# A helical minibinder against an actinomycete glyoxalase

The starting design is a 67-residue minibinder that lays its third helix across the target, a glyoxalase from Actinomycetes, with its second helix touching alongside. All structures and binding outcomes here are computed predictions, not measurements.

Target: MSLHFEVVITCFLRDDTPDTVLNAVRWHLGLIADRPAGLDADEHMCPMLLPDPDSRLPGGDVASLRRQSRDRAAGAEFGWGLLSRNYWLDDEMGELATILDLLAPHVEEPGYGGFFREEFDGKPTVLTFRNGTRGATN

Starting binder: LTEEELALFGFTEEDLGEDADVSEAKARLRSKFAQLREEVKDPEEKRNVPRVYFLIFARLNAIARNQ

Backbone model:
């Protein structure tokens, strides 16, 4: 039992996402050092999206959250673009649900939210966001 | 989640009720995940194992939030 998963989370969070949620995401990504006050420490015991410096994924792990334009025609429509890619063992796959539950109420557009794929598997399991919840489809 | 998917991990809908012991259920889920990862050989079934694991784990999280 030594195969890892490639786990990708990608979505836009609404521009008005509370700072408490944005800081929780930043902490999980390793962009800030301290767990934010108000985040349940039992549910969020450690940062779960830290890029692994020893990742064997092509190009390595990614940790990015930035405010960016969504629609040039609208001009002022912004959102928080999230991209993470992580090289996880089986033990870490339960934490995926916890992370997606944090994001789902704040995702701007339902639909594709990333995927996970076992090392050497040719087909991903697709992660989705819908109506404030998350799902997974093969 | 179907009855067949729950049964893959040894769960029924009753196991996932409002009064479930979420910590105990997660422990059972993790143990069964490790077992299935070793035992399941069919490529399509192998992909179902982590997908169903994720869905059950997510449901247990939802139950815990309501307790």
């Amino acid at each position: 039992m030594s195969l890892h998963f490639e786990v990708v989370i990608t979505c836009f969070l609404r521009d008005d996402t509370p700072d408490t949620v944005l800081n929780a995401v930043r902490w999980h990504l390793g962009l800030i050092a301290d767990r934010p006050a108000g985040l349940d420490a039992d549910e969020h015991m450690c940062p779960m999206l830290l890029p692994d410096p020893d990742s064997r994924l092509p190009g390595g792990d990614v940790a990015s959250l930035r405010r960016q334009s969504r629609d040039r025609a609208a001009g002022a429509e912004f959102g928080w673009g999230l991209l993470s890619r992580n090289y996880w063992l089986d033990d870490e796959m339960g934490e995926l649900a916890t992370i997606l539950d944090l994001l789902a109420p704040h995702v701007e557009e339902p639909g594709y939210g990333g995927f996970f794929r076992e090392e050497f598997d040719g087909k991903p399991t697709v992660l989705t966001f819908r109506n404030g919840t998350r799902g997974a489809t093969n | 989640l179907t009855e067949e998917e729950l049964a893959l991990f040894g769960f029924t809908e009753e196991d996932l009720g409002e009064d479930a012991d979420v910590s105990e259920a997660k422990a059972r889920l993790r143990s069964k995940f490790a077992q299935l990862r070793e035992e399941v050989k069919d490529p399509e079934e192998k992909r179902n194992v982590p997908r169903v694991y994720f869905l059950i784990f997510a449901r247990l999280n939802a139950i815990a939030r309501n307790q």

On the binder's third helix, Phe54 sits in a hydrophobic patch that includes target Leu96, Ala97, Leu100 and Leu127, with Pro50, Tyr53 and Phe57 packed nearby. From the second helix, Arg37 forms salt bridges with target Asp90 and Glu118. Each trial makes substitutions in the template, meaning the best binder so far.

## The two ends of the third helix

Q: What happens to binding if we go with Ala62→Asp?

A: It is predicted to improve greatly. The alanine has no lasting contact, whereas the aspartate forms a salt bridge with target Arg134, which apparently outweighs the like charge of nearby target Asp101. This variant becomes the template.

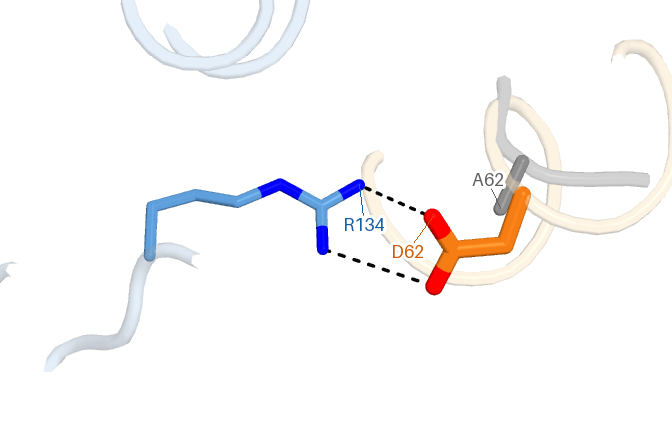
Ala62→Asp beside target Arg134, with the old side chain gray, the new one orange and the target residue blue. In every panel, a dashed line is a polar contact in that particular model; some don't hold up in repeat predictions, and the text doesn't count them.

Q: If Pro43→Arg were the only difference from the template, would binding remain the same?

A: No, it is predicted to decrease. The proline has no steady partner, and the arginine only grazes target Glu118 and Phe120. The binder shifts and its Arg37 loses the salt bridge to target Glu118, which may explain the cost. Pro43 stays.

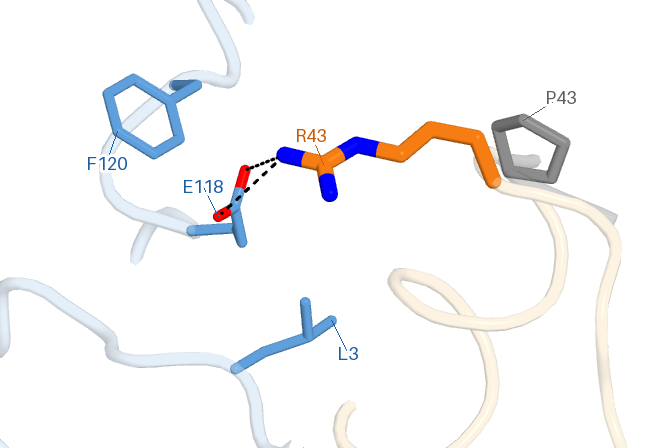
Pro43→Arg near target Leu3, Glu118 and Phe120, with the old binder overlaid on the new pose.

## The hydrophobic center and its flanks

Q: What does Asn48→Ser + Arg51→Asn + Phe54→Val + Phe57→Tyr mean for target engagement?

A: Much weaker engagement is predicted, and the template stands. The variant cannot be placed reliably, so its contacts are unknown. Valine may underfill the Phe54 patch, and asparagine may not match Arg51's reach to target Thr125 and Ala136, but neither substitution is tested alone.

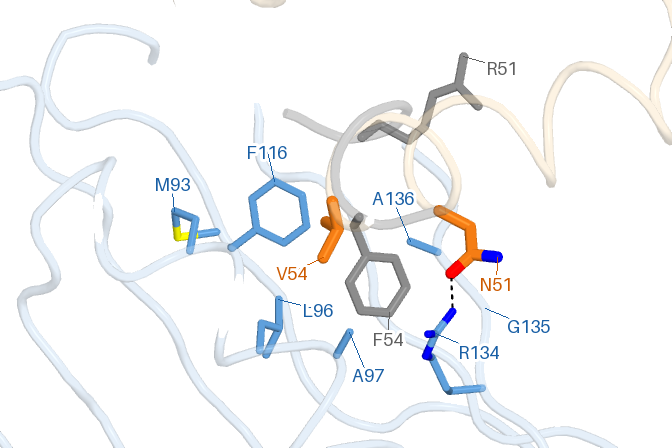
Phe54→Val and Arg51→Asn, with target Leu96, Ala97, Phe116 and Ala136.

Q: In what direction, if any, would Lys46→Arg + Pro50→Met + Phe54→Trp + Ala58→Ser move binding?

A: Sharply downward in the prediction, so none is kept. Arg46 gains a salt bridge to target Glu118 and Met50 reaches target Met93, but Trp54 lacks phenylalanine's contacts with target Leu96 and Leu127. The larger ring may fit poorly, although the blame could be shared.

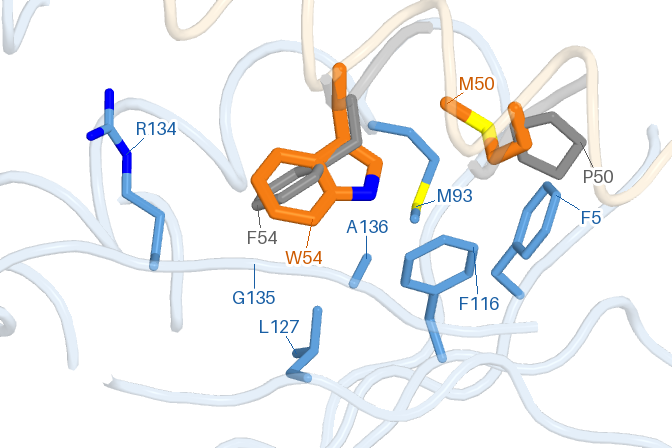
Phe54→Trp and Pro50→Met, with target Phe5, Met93, Phe116 and Leu127.

Q: What happens to binding with Phe33→Leu + Arg37→Glu + Lys46→Tyr + Phe57→Ala?

A: Predicted binding gets weaker, and the template is unchanged. Glu37 replaces the arginine's salt bridges with a like charge near target Asp90, and Ala57 falls short of target Ala97. In the shifted pose Tyr46 rests against target Met1 and Leu3, seemingly without making up the loss.

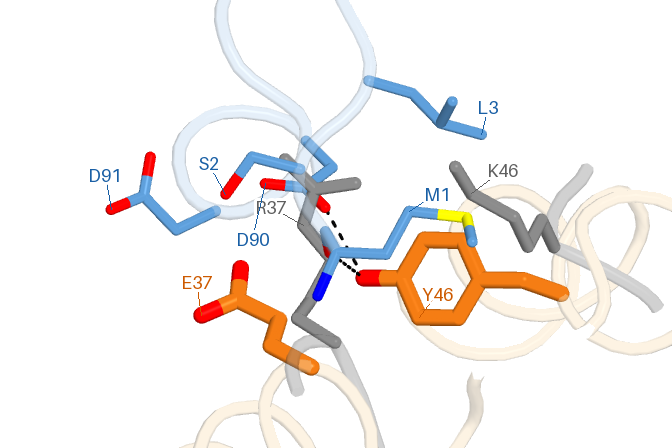
Arg37→Glu and Lys46→Tyr near target Met1, Leu3 and Asp90, with the old binder overlaid on the new pose.

Q: Would binding remain the same with Arg47→Leu + Phe57→Asp + Ala58→Arg + Arg65→Pro?

A: No, it is expected to fall steeply, and the set is dropped. No dependable pose emerges. Possible causes include an acid where Phe57 meets target Gly94 and Ala97, a positive charge beside target Arg134, and a proline removing Arg65's salt bridge to target Asp101.

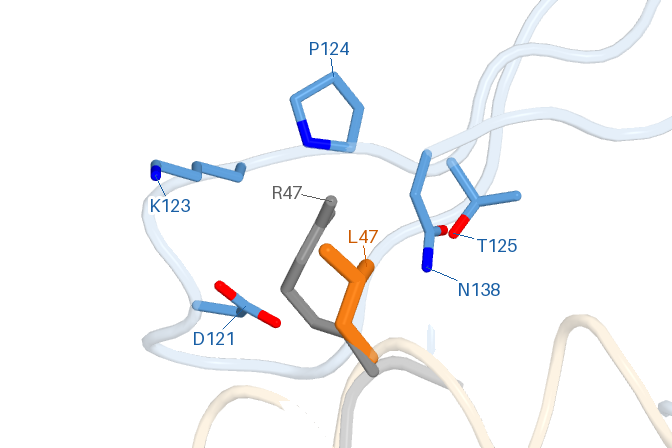
Arg47→Leu near target Asp121, Lys123 and Asn138, with the variant overlaid on the earlier pose.

Q: What is the consequence of Arg47→Lys for target engagement?

A: Weaker engagement is predicted, so Arg47 stays. The arginine hydrogen-bonds to the backbone of target Lys123 and Pro124, while lysine merely lies against target Glu118 and Asp121. Both are positive, which suggests that arginine's broad, donor-rich guanidinium group matters beyond its charge.

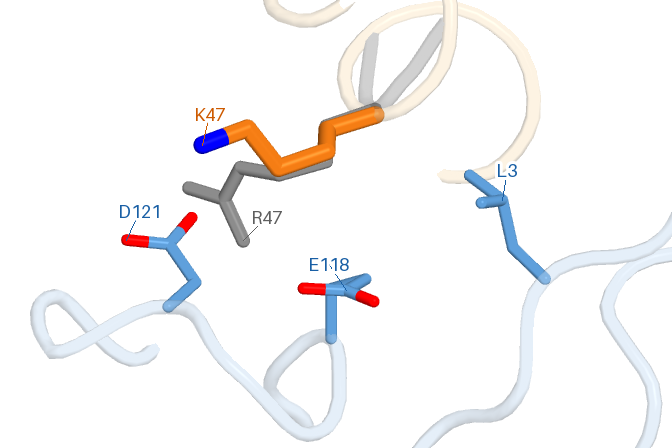
Arg47→Lys near target Leu3, Glu118 and Asp121, with the old binder overlaid on the new pose.

Q: Which way, if any, would Phe54→His move binding?

A: Far downward, as computed. Histidine still meets target Leu96 and Ala97 but loses Leu100, Leu127, Gly135 and Ala136. A smaller, more polar ring appears ill suited to this greasy patch, and the template keeps Phe54.

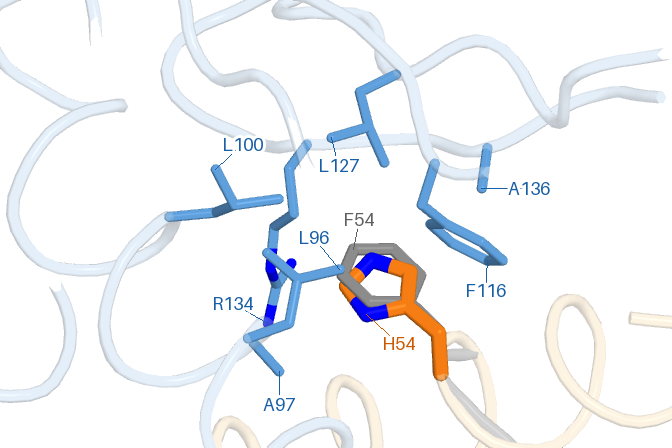
Phe54→His among target Leu96, Ala97, Leu100 and Leu127.

## Around the target's N-terminus and neighboring surfaces

Q: What happens to binding if we go with Lys46→Leu?

A: It is predicted to get much weaker, and the template stands. Lysine only brushes target Glu118, and leucine finds no stable partner. Elsewhere, binder Arg47 loses target Lys123 and binder Arg37 loses target Phe5, but the contacts do not readily explain so large a drop.

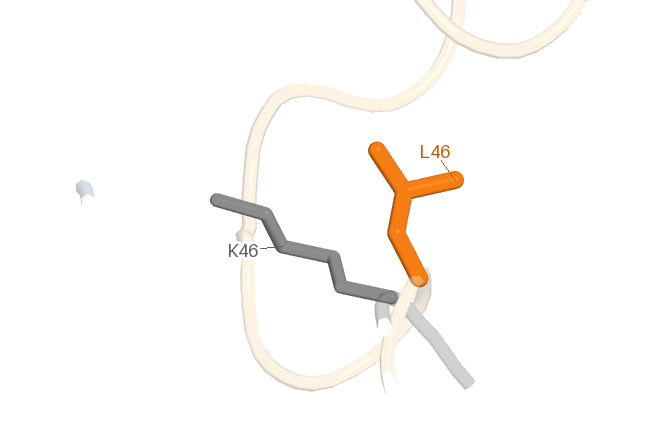
Lys46→Leu, with the old binder overlaid on the new pose and no target residue near enough to draw.

Q: If Ser23→Lys + Lys46→Leu + Pro50→Ala + Phe57→Met were the only differences from the template, would binding remain the same?

A: No, it is predicted to increase, and all four enter the template. The pose shifts, Leu46 nestles against target Met1 and Leu3, and binder Lys26 pairs with target Glu43. Ala50 retains target Phe5, Met57 retains target Gly94 and Ala97, and Lys23 hardly reaches target Asp42.

Leu46, costly alone, may suit this variant because the shift gives it hydrophobic partners. Still, no single substitution can be credited.

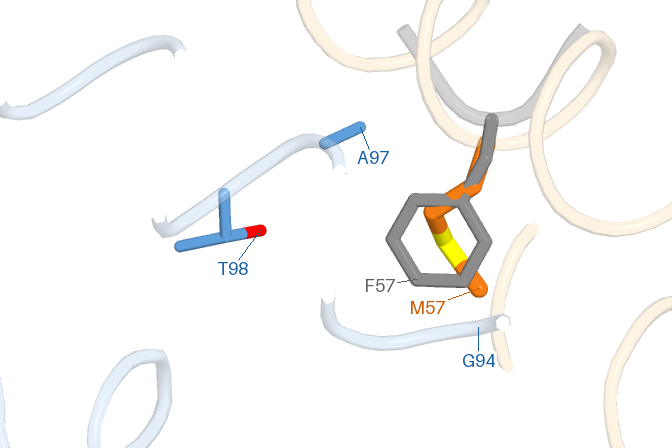
Phe57→Met beside target Gly94, Ala97 and Thr98.

Q: What does Lys41→Leu mean for target engagement?

A: Essentially no change is predicted. Either side chain at this loop position only skims target Met1, so there is probably little to gain or lose. The template keeps Lys41.

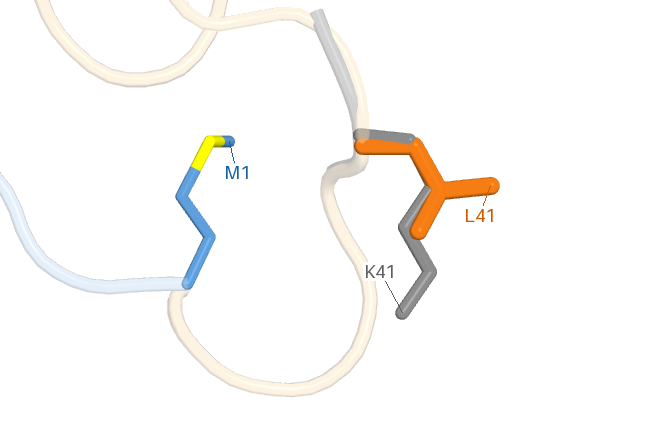
Lys41→Leu near target Met1.

## The acidic rim and the packing beside it

Q: In what direction, if any, would Arg37→Lys + Arg47→Gly + Arg51→Pro + Phe54→Ile move binding?

A: Steeply downward in the prediction, so none is adopted. The variant's placement is uncertain. Glycine cannot make the salt bridges Arg47 now has with target Glu118 and Asp121, and both glycine and proline tend to destabilize helices, so several causes are plausible.

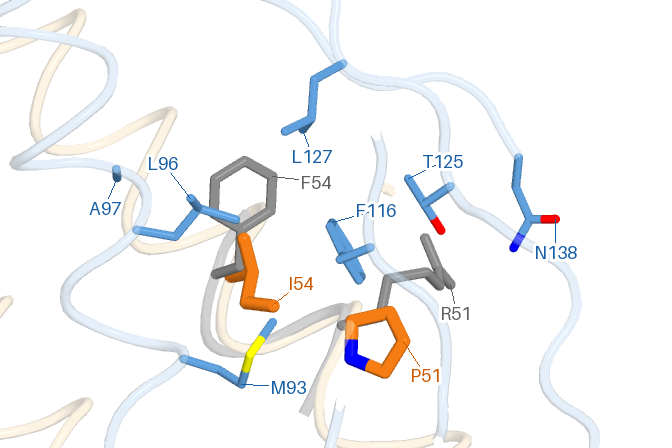
Phe54→Ile and Arg51→Pro, with target Leu96, Phe116, Thr125 and Leu127.

Q: What happens to binding with Arg51→Trp?

A: Very little; predicted binding is roughly unchanged. Tryptophan keeps the arginine's contact with target Phe116 and adds Thr125, Ala136 and Asn138. Meanwhile, binder Phe54, Met57 and Ala58 each give up some packing, perhaps cancelling the gain. Arg51 stays.

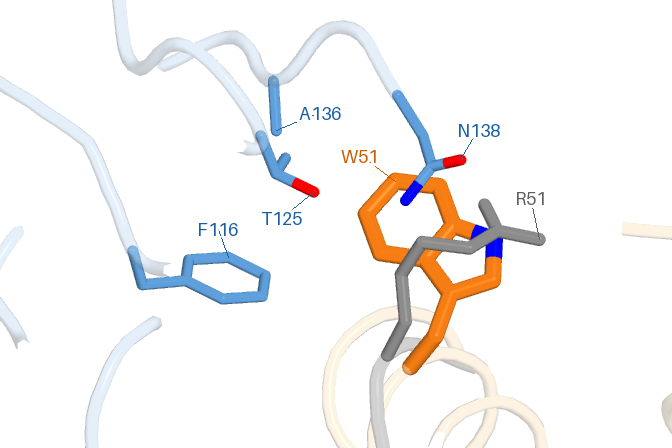
Arg51→Trp beside target Phe116, Thr125, Ala136 and Asn138.

Q: If Arg37→Thr were the only substitution, would binding remain the same?

A: No, a large decrease is predicted. Arginine forms salt bridges with target Asp90 and Asp91 and a hydrogen bond with target Ser2. With threonine, the binder adopts a different pose in which this residue just grazes target Met45. The long, positive side chain seems to anchor the binder, and it is retained.

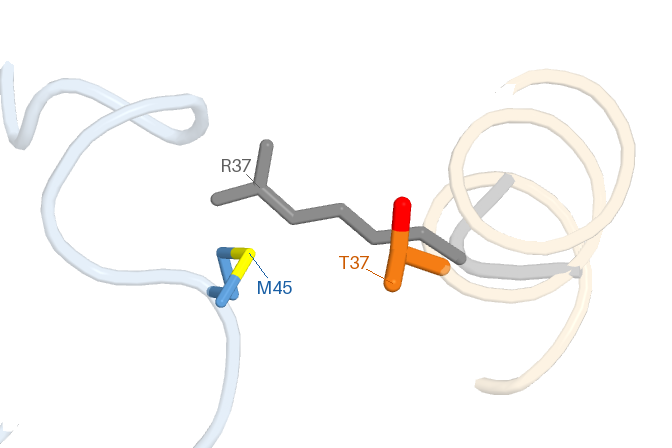
Arg37→Thr near target Met45, with the old binder overlaid on the new pose.

Q: What is the consequence of Tyr53→Asp for target engagement?

A: Engagement is expected to stay about level. The ring's packing against target Asp91, Met93 and Gly94 gives way to a hydrogen bond with the Gly94 backbone. Binder Phe54 also picks up target Met93, which may help compensate. The template keeps Tyr53.

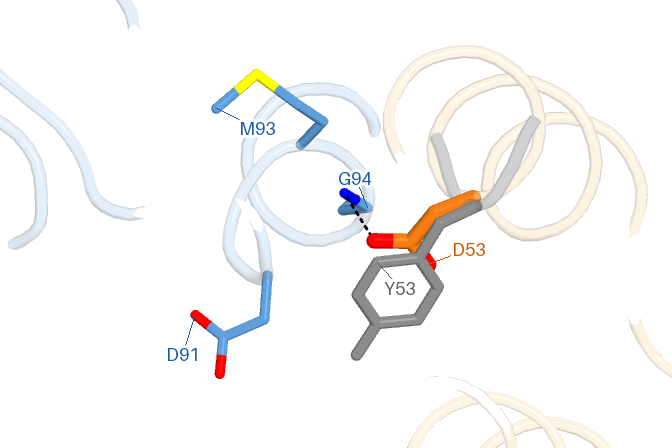
Tyr53→Asp beside target Asp91, Met93 and Gly94.

Q: Which way, if any, would Lys26→Ser + Leu46→Tyr + Phe54→Leu + Asn61→Asp move binding?

A: Far downward, as computed, and the template stands. Without a trustworthy pose, causes can only be inferred. Serine cannot keep the salt bridge to target Glu43, leucine may underfill the central patch, and aspartate brings a negative charge where Asn61 hydrogen-bonds to target Thr98 and Asp101.

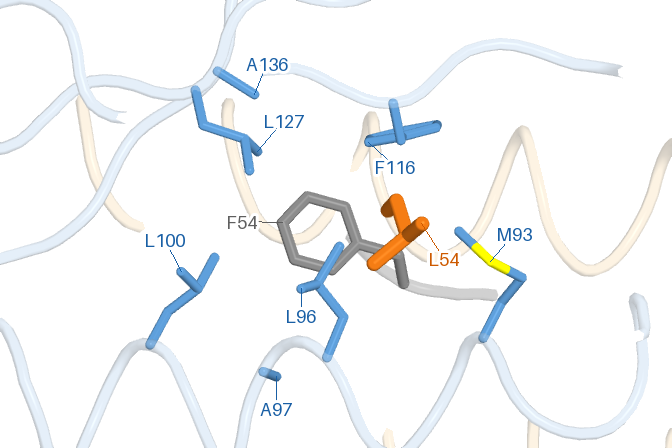
Phe54→Leu among target Leu96, Leu100, Phe116 and Leu127.

Q: What happens to binding if we go with Arg30→Val + Arg37→Phe + Ala50→Gly + Tyr53→Glu?

A: It is predicted to weaken greatly, and the set is discarded. The complex cannot be modelled with confidence. Removing the arginines that pair with target Glu95, Asp90 and Asp91 while adding an acid probably spoils the charge match, though the individual effects are not separated.

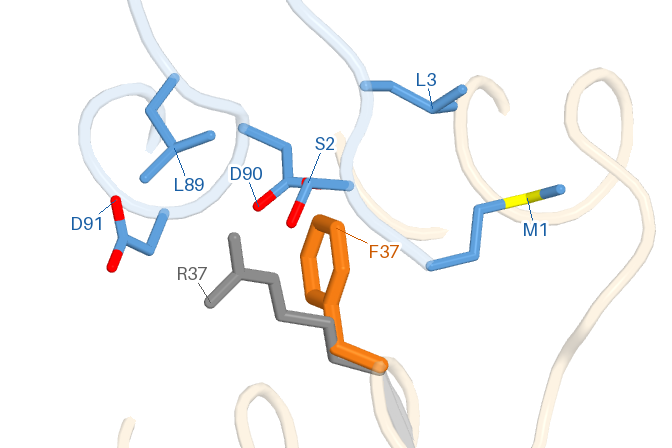
Arg37→Phe near target Ser2, Asp90 and Asp91, with the variant overlaid on the earlier pose.

Q: If Leu46→Pro were the only difference from the template, would binding remain the same?

A: No, it is predicted to fall sharply, so Leu46 stays. Leucine touches both Met1 and Leu3 of the target, whereas proline keeps only Leu3, and binder Tyr53 loses target Met93. Lacking a backbone amide hydrogen, proline may also distort the third helix.

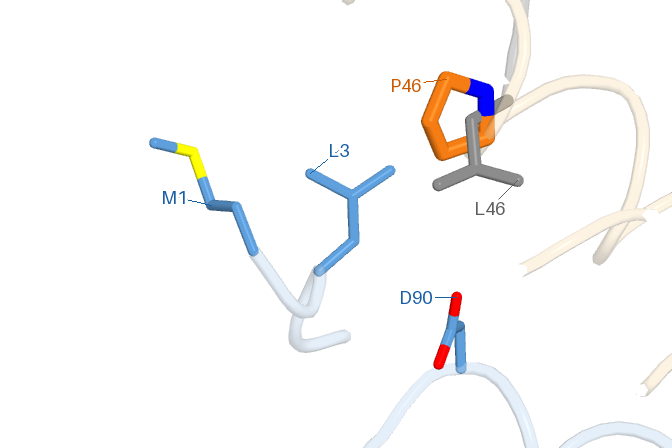
Leu46→Pro near target Met1, Leu3 and Asp90.

## The whole interface

The best design carries Ser23→Lys + Lys46→Leu + Pro50→Ala + Phe57→Met + Ala62→Asp. Its interface is modelled with confidence, and its predicted binding is far better than that of the starting design.

Final binder: LTEEELALFGFTEEDLGEDADVKEAKARLRSKFAQLREEVKDPEELRNVARVYFLIMARLNDIARNQ

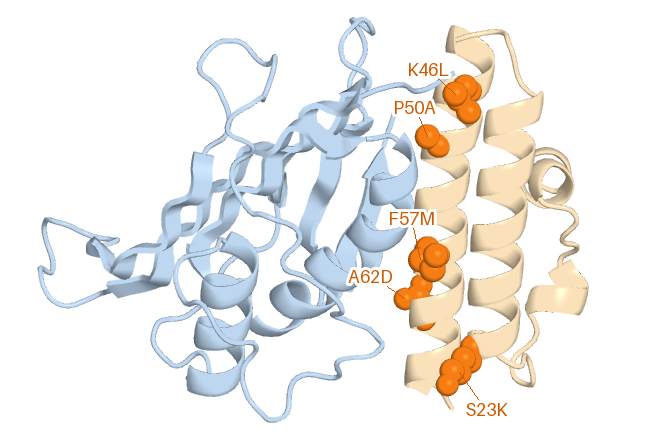
The final complex, with the target pale blue, the binder pale orange and the side chains that differ from the start as orange spheres.

The predictions favor a hydrophobic center flanked by matched charges. At binder position 54 they favor phenylalanine, against target Leu96, Leu100 and Leu127. Every variant replacing it fares far worse, although only histidine is tested alone. Around it, they favor arginine at 37 for target Asp90 and Asp91, arginine at 47 near target Glu118 and Asp121, and aspartate at 62 for target Arg134, the one gain traceable to a single substitution.

Leucine at binder position 46, facing target Met1 and Leu3, is favored in the company of binder Lys23, Ala50 and Met57, but not by itself. Binder positions 41, 51 and 53 look more forgiving, accepting leucine, tryptophan and aspartate respectively. The predictions argue against resizing the ring at 54 or making it polar, giving up the arginines at 37 and 47, and introducing proline into the third helix.